The target is a DUF4265 domain-containing protein from Microcoleaceae, possibly a single domain of it, and the binder is a 93-residue minibinder. All structures here are predicted, and every effect on binding is computed from a model's assessment of the interface, not measured.

Target sequence: MKFKGSIEPNCDGFEELFEAVVSQLAGSETQLAVWLLQNNIDFSLIEPQPIGAESPFPASNSVLAGSSLLIKLDSSNVEKVVQLFTDNDRLGFEILHIEIEAKGFVQFAAYDHFSAVFFGHEISLEMLEALQSREIIEGYQIFDSNEL

Starting design: MKFEVLSNNPKYTPEKVEEIRKIAEEILEKNGVKLKEGEIVTVIFKKKGKRYVVYAYLDENGKPKFYLPGQIPVSAVLPGYKVSSLLIVVDLD

This is the structural model for those sequences.
């Protein structure tokens, strides 16, 4: 799996970054995997499928551990997904990892409580520029073809 | 107890790593944390508008270590460890 680049989010910007990303990627073939520290969050409204410790996405190179949930991500549930993931500052604390696959590739990954954030080719640079201008992210970096 | 630090985050200088280590140790001491073999305690703190994630664990010899995440997820660095049954969050601002 090869990411296009990385994002440096502001610590107050995780929620708006996540909302922008899921709104851009949502589609009939988009899936989101989330790893939680504790299974005390009720995600039943977005119909998750429990999965094992490893990423469910064949293109993922990451070895991930813990309980994971798989969610279809489309226009009908984006608002609910955003609400559930951003409630009570979850993105920075209770959520360990997120991966979003679209078009056969992982297009967004946030690892270790948003400590390492990567994006694929389906994420528009125009969106990242807009987020940067609003100080939602500090910046982003496009990788050299030889960096990863 | 004094932790040795493993970091693969290139944005941290040795001086920054030492600052993070001291803060994380103080937080663990204040909260009375006891590390258990094979388990990770997670410390997240905010200082001067910056947010830091620190994973505390015992290595294979029982020595206390911190892992400061960067490009490699904690599960790849510490395979077989139970990712945190305890999360400590501190706002130092």
């Amino acid at each position: 799996m090869k990411f296009k680049g990385s994002i440096e989010p502001n610590c107050d910007g995780f929620e708006e970054l996540f909302e922008a990303v899921v709104s851009q990627l949502a589609g009939s073939e988009t899936q989101l995997a989330v790893w939680l520290l504790q299974n005390n969050i009720d995600f039943s409204l977005i119909e998750p499928q429990p999965i094992g410790a490893e990423s469910p996405f064949p293109a993922s190179n990451s070895v991930l551990a813990g309980s994971s949930l798989l969610i279809k991500l489309d226009s009908s549930n984006v608002e609910k997904v955003v609400q559930l993931f951003t409630d009570n500052d979850r993105l920075g604390f209770e959520i360990l990892h997120i991966e979003i696959e679209a078009k056969g590739f992982v297009q967004f990954a946030a690892y270790d409580h948003f400590s390492a954030v990567f994006f694929g080719h389906e994420i528009s640079l125009e969106m990242l520029e807009a987020l940067q201008s609003r100080e939602i992210i500090e910046g982003y970096q496009i990788f050299d073809s030889n960096e990863l | 107890m004094k932790f040795e630090v493993l970091s693969n985050n290139p944005k941290y200088t040795p001086e920054k790593v030492e600052e993070i280590r001291k803060i994380a140790e103080e937080i663990l001491e204040k909260n009375g944390v006891k590390l258990k073999e094979g388990e990770i305690v997670t410390v997240i703190f905010k200082k001067k508008g910056k947010r830091y994630v620190v994973y505390a664990y015992l290595d294979e010899n029982g020595k206390p270590k911190f892992y400061l995440p960067g490009q490699i997820p904690v599960s790849a660095v510490l395979p077989g460890y139970k990712v945190s049954s305890l999360l400590i969050v501190v706002d130092l601002d």

The binder meets the target with strands and loops. Its Ile44, Leu87 and Val89 gather around target Phe93, while its Arg51 lies against target Cys11, Phe14 and Gly92. Binder Val53 rests on target His113, and binder Tyr55, Pro69 and Val74 surround target Asp112. Binder Lys11, Lys46 and Lys50 form salt bridges with target Glu8, Asp12 and Glu138, respectively.

Substitutions are always in the binder. Each mutant is compared with the parent, the best design up to that point.

## Mutant 1: Lys30 and Thr42

Glutamate replaces Lys30, a helix residue with no consistent target contact, and leucine replaces Thr42, a strand residue that grazes target His113. The mutant is far inferior by the score. The model cannot place it reliably on the target, so the contacts offer no explanation and neither substitution can be singled out.

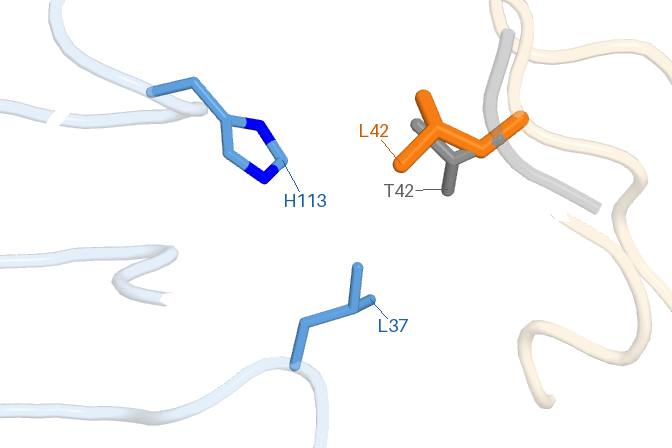
Leucine in place of Thr42 near target Leu37 and His113, with the old side chain gray, the new one orange and target residues blue. Here and below, any dashes link polar atoms that lie close in one sampled model; a bond that most other predictions lack is treated as absent in the text.

## Mutant 2: Val83 and Leu87

This mutant has isoleucine in place of Val83, a loop residue touching target Leu96, and methionine in place of Leu87, a strand residue touching target Leu37 and Phe93. By the score it is superior, and it becomes the parent.

Ile83 reaches both Leu37 and Leu96, while Met87 keeps Phe93. Elsewhere, binder Lys46 gains contact with target Cys11, and binder Gln71 with target Phe118. The pair may fill this hydrophobic patch better, though their contributions cannot be separated.

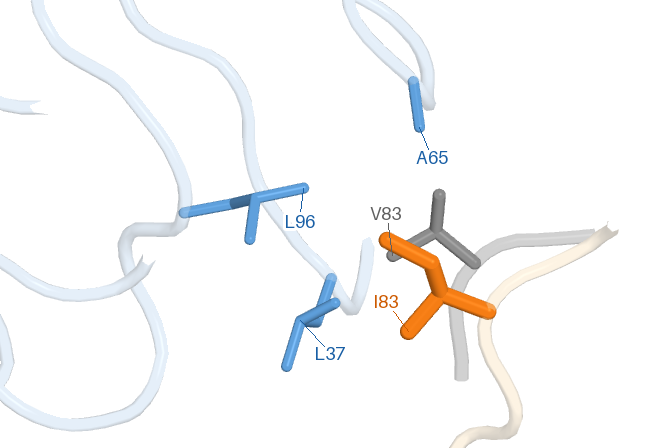
Isoleucine in place of Val83, with target Leu37, Ala65 and Leu96.

## Mutant 3: Arg51

Tryptophan takes the place of Arg51, a strand residue that lies against target Cys11, Phe14 and Gly92 and hydrogen-bonds to the backbone of Gly92 and His113. The result is far inferior by the score.

Trp51 keeps the packing and adds target Phe93, but the hydrogen bonds vanish, and binder Ile83 loses target Leu96. Extra nonpolar surface apparently cannot replace arginine's hydrogen-bonding tip.

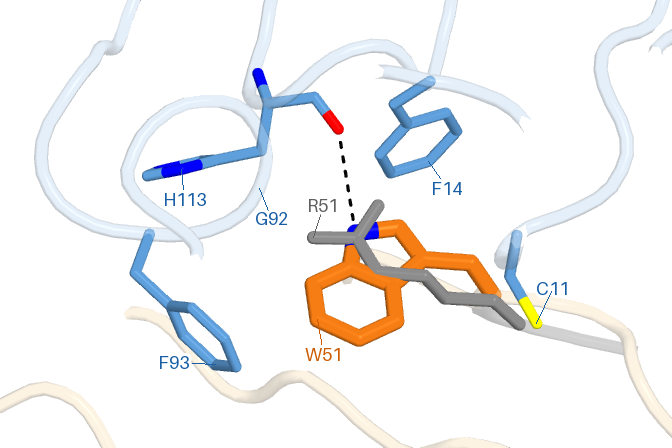
Tryptophan in place of Arg51, with target Cys11, Phe14, Gly92, Phe93 and His113.

## Mutant 4: Lys50 and Pro73

Arginine replaces Lys50, the strand residue paired with target Glu138, and serine replaces Pro73, a loop residue resting on target Leu64 and Tyr111. The score rates this mutant far inferior.

Arg50 preserves the salt bridge. Ser73 keeps Tyr111 but trades Leu64 for a hydrogen bond to the backbone of target Val63. Binder Tyr55 switches its hydrogen bond from target Asp112 to His113, which binder Val53 no longer touches. Losing proline's rigidity may unsettle the region, although Arg50 could contribute.

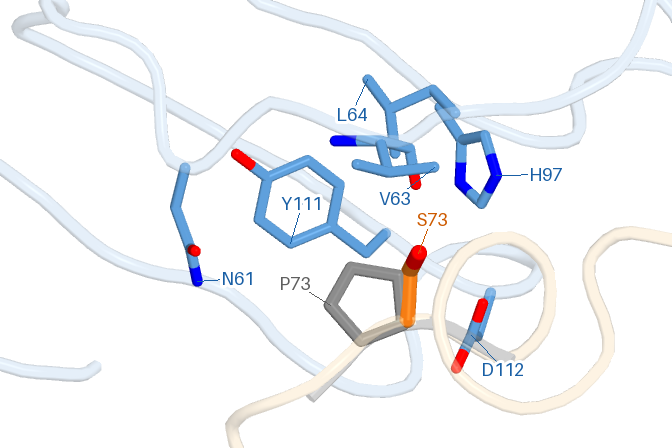
Serine in place of Pro73, with target Val63, Leu64, Tyr111 and Asp112.

## Mutant 5: Met87

Phenylalanine is tested in place of Met87, which contacts target Phe93. This proves inferior by the score. Phe87 touches both Phe93 and target Leu37, so lost contact is not the explanation. A rigid ring may fit less comfortably here than a flexible chain.

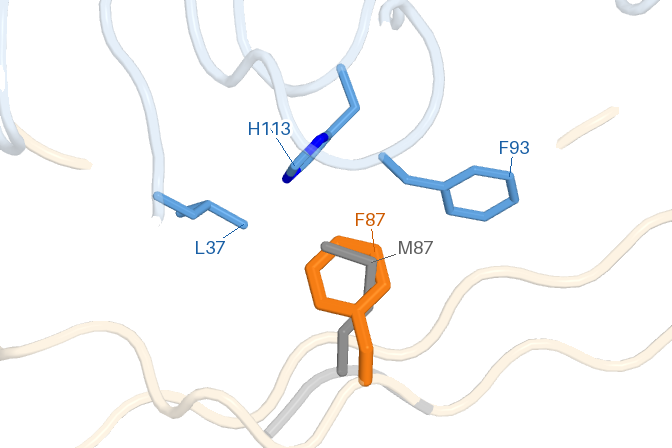
Phenylalanine in place of Met87, with target Leu37, Phe93 and His113.

## Mutant 6: Thr42 and Arg51

Isoleucine replaces Thr42, at the edge of target His113, and glutamine replaces Arg51, which bonds to the backbone of target Gly92 and His113. The pair is far inferior by the score, and no dependable binding arrangement emerges. Glutamine may be too short to make arginine's bonds, but both mutants with a hydrophobic residue at 42 fare badly, so the cause is unresolved.

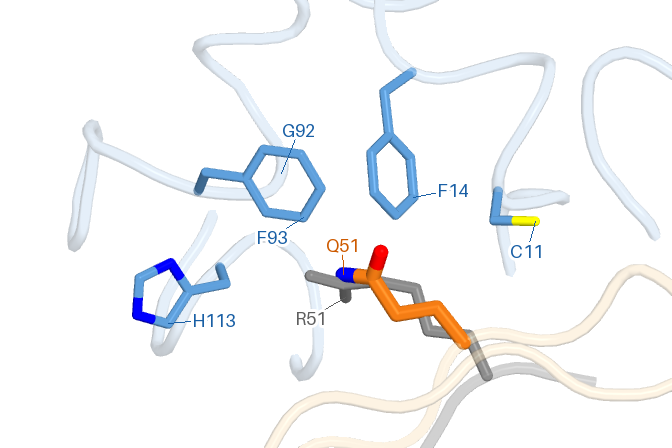
Glutamine in place of Arg51, with target Cys11, Phe14, Gly92 and His113.

## Mutant 7: Val53

Arginine stands in place of Val53, a strand residue that in the parent sits against target His113 and Ser115. By the score, the mutant is far inferior. Its position on the target is uncertain, suggesting that the site needs valine's compact, nonpolar shape.

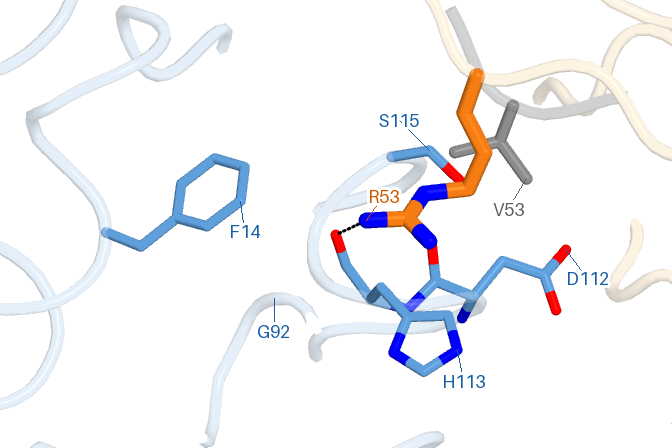
Arginine in place of Val53, with target Asp112, His113 and Ser115.

## Mutant 8: Arg51 and Val89

Asparagine replaces Arg51, with its contacts from target Cys11 to His113, and methionine replaces Val89, a strand residue touching target Phe93. The combination is inferior by the score.

Met89 retains Phe93, but Asn51 reaches only Cys11. Binder Gly49 gains a backbone hydrogen bond to Cys11, while binder Gln71 loses target Phe118. The loss of arginine's contacts is the likelier cause, perhaps partly offset by the new bond.

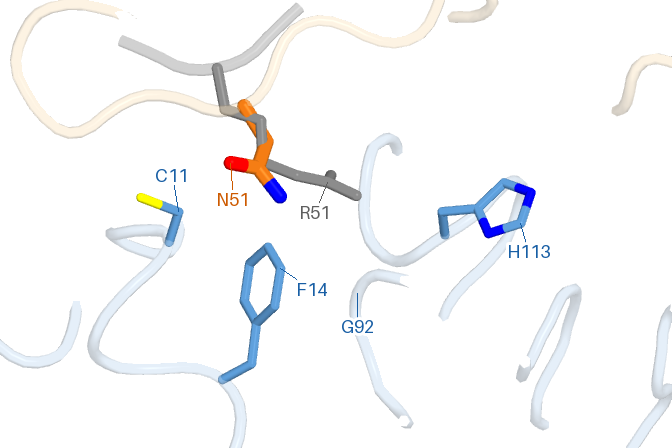
Asparagine in place of Arg51, with target Cys11, Phe14, Gly92 and His113.

## Mutant 9: Val53

Serine is put in place of Val53, the neighbor of target His113 and Ser115. It comes out far inferior by the score, with no trustworthy placement of the binder. Since serine is small, excess bulk cannot be the whole problem at this position. Valine's hydrophobic, branched side chain probably supports both the contact and the strand.

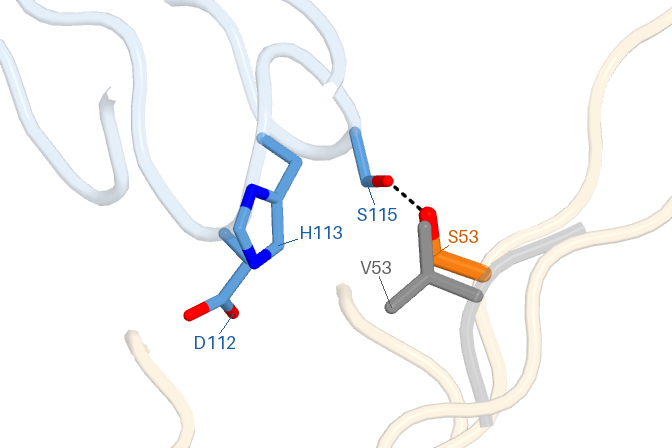
Serine in place of Val53, with target Asp112, His113 and Ser115.

## Mutant 10: Arg51 and Gln71

Methionine replaces Arg51, the hydrogen-bond partner of target Gly92 and His113, and asparagine replaces Gln71, a loop residue against target Phe118. The score finds the mutant far inferior.

Met51 keeps target Cys11 and Phe14 but makes neither hydrogen bond, and Asn71 only skims Phe118. Methionine seems to mimic arginine's stem without its tip, though either substitution may contribute.

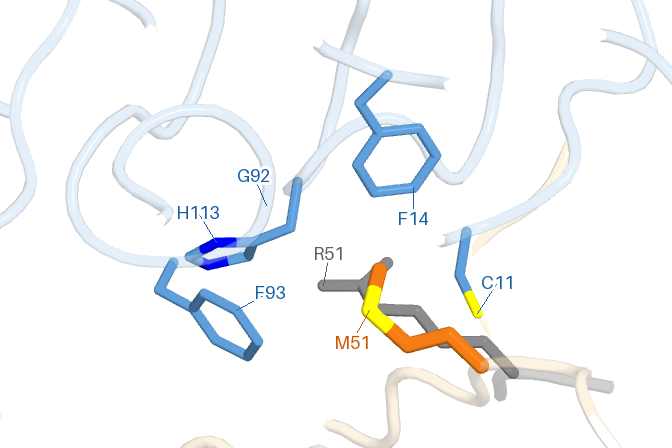
Methionine in place of Arg51, with target Cys11, Phe14, Gly92 and His113.

## Mutant 11: Val53

This mutant carries lysine in place of Val53, beside target His113 and Ser115. It is far inferior by the score, and the model settles on no convincing complex. Together with arginine and serine, lysine suggests that polar side chains, long or short, suit this spot poorly.

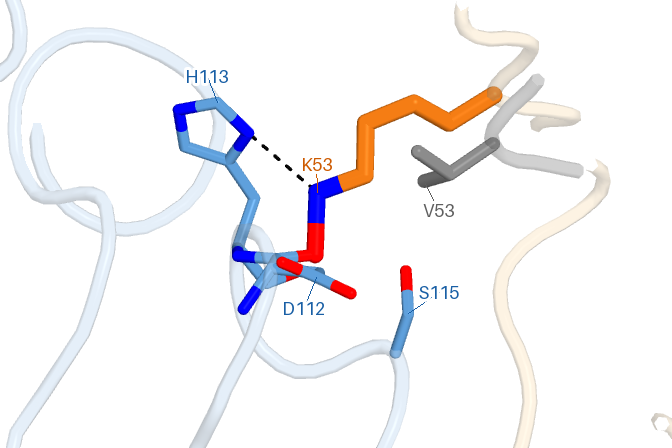
Lysine in place of Val53, with target Asp112, His113 and Ser115.

## Mutant 12: Lys46 and Pro73

Arginine replaces both Lys46, a strand residue touching target Cys11, and Pro73, which rests on target Leu64 and Tyr111. By the score, the outcome is inferior.

Arg46 forms a salt bridge with target Asp12, and Arg73 keeps proline's partners. Binder Ser75 shifts its hydrogen bond from the backbone of target Ala65 to that of Val63, and binder Gln71 loses target Phe118. These shifts are consistent with a loop that depends on proline for its shape, although Arg46 is not tested alone.

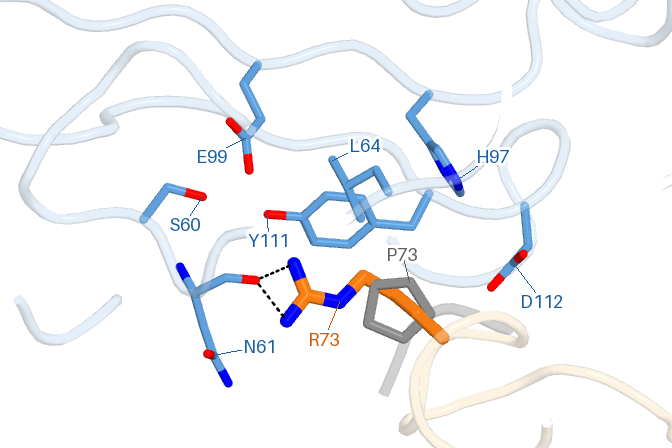
Arginine in place of Pro73, with target Leu64, His97, Glu99 and Tyr111.

## Mutant 13: Ser75 and Ser85

Aspartate replaces Ser75, which touches target Leu64 and Ala65 and bonds to the Ala65 backbone. Asparagine replaces Ser85, another loop residue, which brushes target Gln38. The mutant is superior by the score, and both substitutions are carried forward.

Asp75 keeps serine's contacts and adds a hydrogen bond to target His97, while Asn85 only skirts target Leu37 and Gln38. The new bond plausibly outweighs repulsion from nearby target Asp112, but Asn85 may share the credit.

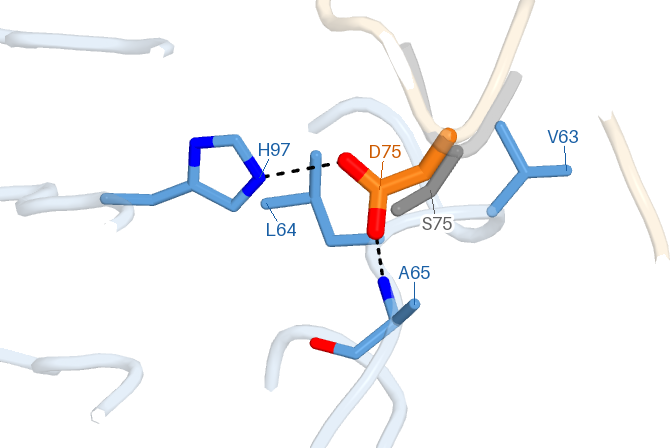
Aspartate in place of Ser75, with target Val63, Leu64, Ala65 and His97.

## Mutant 14: Pro69

Lysine takes the place of Pro69, a loop residue lying against target Asp112 and Ser115. The score marks it far inferior. Lys69 forms a salt bridge with Asp112 but loses Ser115, and binder Ile44 gains contact with target His113. The charge pair apparently does not compensate for proline's fit and backbone restraint.

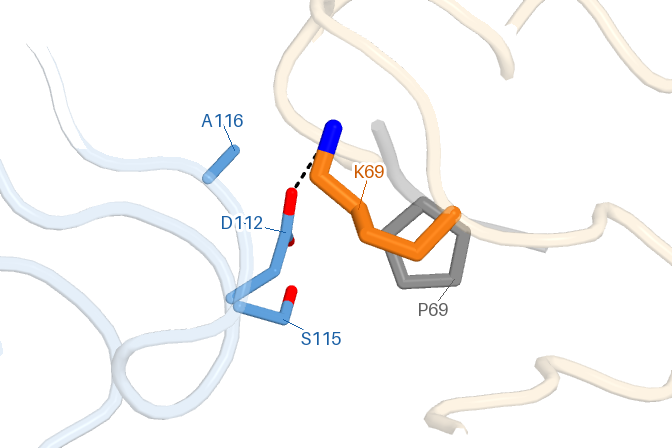
Lysine in place of Pro69, with target Asp112, Ser115 and Ala116.

## Mutant 15: Arg51 and Pro73

Phenylalanine replaces Arg51, which bonds to the backbone of target Gly92 and His113, and alanine replaces Pro73, next to target Leu64 and Tyr111. This mutant is inferior by the score.

Phe51 contacts target Cys11, Phe14 and Phe93 without hydrogen bonds, and Ala73 retains only Tyr111. Either loss could account for the decline.

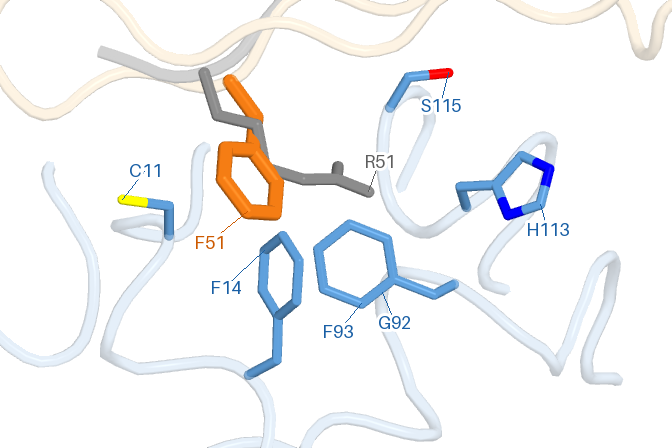
Phenylalanine in place of Arg51, with target Cys11, Phe14, Gly92 and Phe93.

## Mutant 16: Gly32 and Ala76

Two loop residues change, with aspartate in place of Gly32, which has no lasting target contact, and serine in place of Ala76, which grazes target Val63. The mutant is comparable by the score, and the parent is retained. Both contact patterns are unchanged, as expected of peripheral positions.

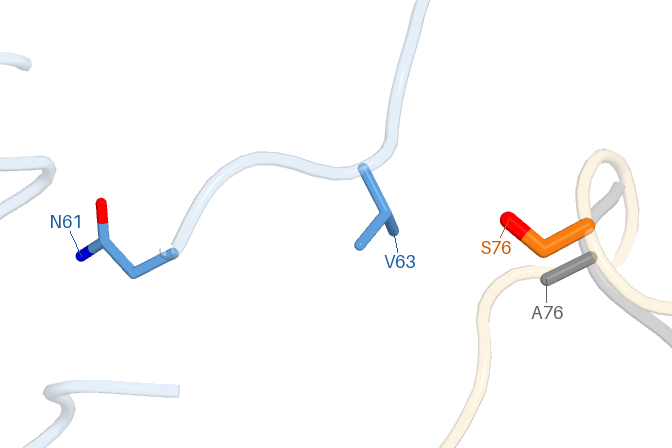
Serine in place of Ala76, with target Asn61 and Val63.

## Mutant 17: Ile72

Lysine replaces Ile72, a loop residue in marginal contact with target Asp112. The score rates the mutant superior, making it the new parent.

Lys72 remains just as marginal. Elsewhere, binder Lys11 gains a hydrogen bond to the backbone of target Ser115, and binder Lys46 loses target Cys11. The local contacts do not explain the gain, though a positive charge may suit this acidic target.

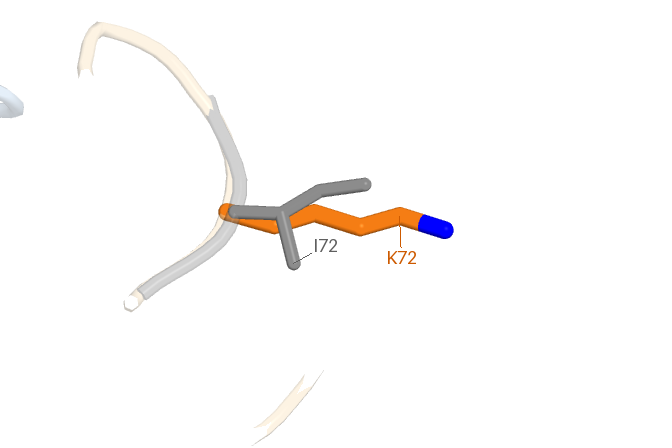
Lysine in place of Ile72, with no target residue near enough to be drawn.

## Mutant 18: Gln71 and Pro73

Leucine replaces Gln71, now only lightly touching target Tyr111, Ala116 and Phe118, and arginine replaces Pro73, on target Leu64 and Tyr111. By the score, the result is far inferior.

Leu71 settles against Phe118. Arg73 keeps proline's partners and adds contact with target His97, a hydrogen bond to Ser62 and a salt bridge with Glu99. Binder Lys11, however, loses its bond to target Ser115. The added contacts do not explain the decline, which may reflect the loss of proline's rigidity or an effect of Leu71.

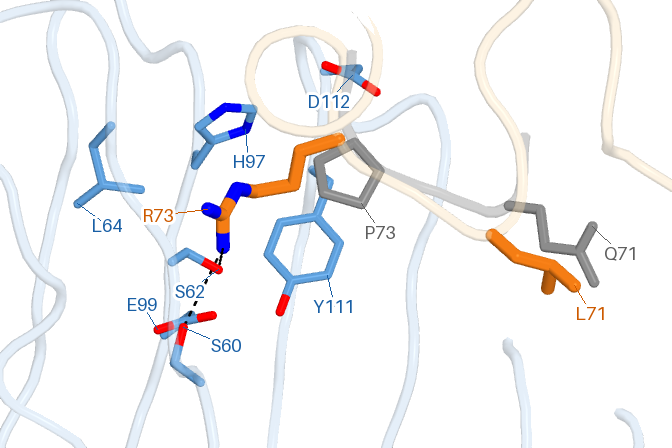
Arginine in place of Pro73 and leucine in place of Gln71, with target Ser62, Leu64, His97, Glu99 and Tyr111.

## The final design

The best design is mutant 17, which carries Lys72, Asp75, Ile83, Asn85 and Met87. It is far superior to the starting design by the score, and its interface is predicted with confidence.

Final design: MKFEVLSNNPKYTPEKVEEIRKIAEEILEKNGVKLKEGEIVTVIFKKKGKRYVVYAYLDENGKPKFYLPGQKPVDAVLPGYKISNLMIVVDLD

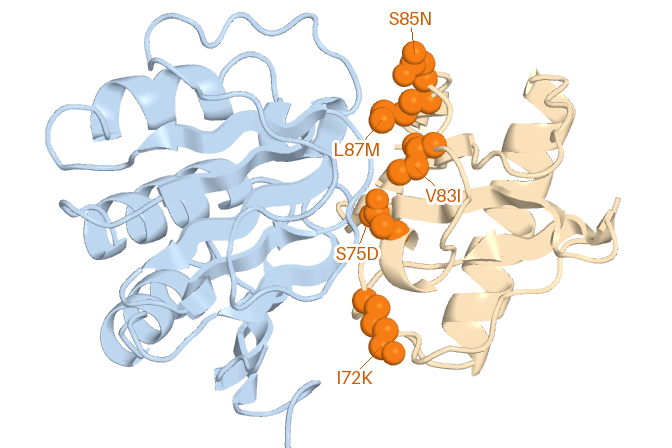
The final complex, with the target pale blue, the binder pale orange and side chains that differ from the start as orange spheres.

## What the target wants

The predictions favor arginine at binder position 51, where it lies along target Cys11 and Phe14 and bonds to the backbone of Gly92 and His113. They also favor compact, nonpolar valine at 53, against target His113 and Ser115. Proline is preferred at 69 and apparently at 73, although 73 is only ever changed alongside another position.

The hydrophobic patch of target Leu37, Phe93 and Leu96 is best served by nonaromatic, nonpolar side chains, here binder Ile44, Ile83, Met87 and Val89. In the favored design, binder Asp75 bonds to target His97, binder Tyr55 and the Val74 backbone bond to target Asp112, and binder Lys11 and Lys50 pair with target Glu8 and Glu138. Lysine is also favored over isoleucine at 72.

The predictions argue against replacing Arg51, placing polar residues at 53 or phenylalanine at 87, and trading either loop proline for a new salt bridge. Hydrophobic residues at 42 are suspect, though never tested alone.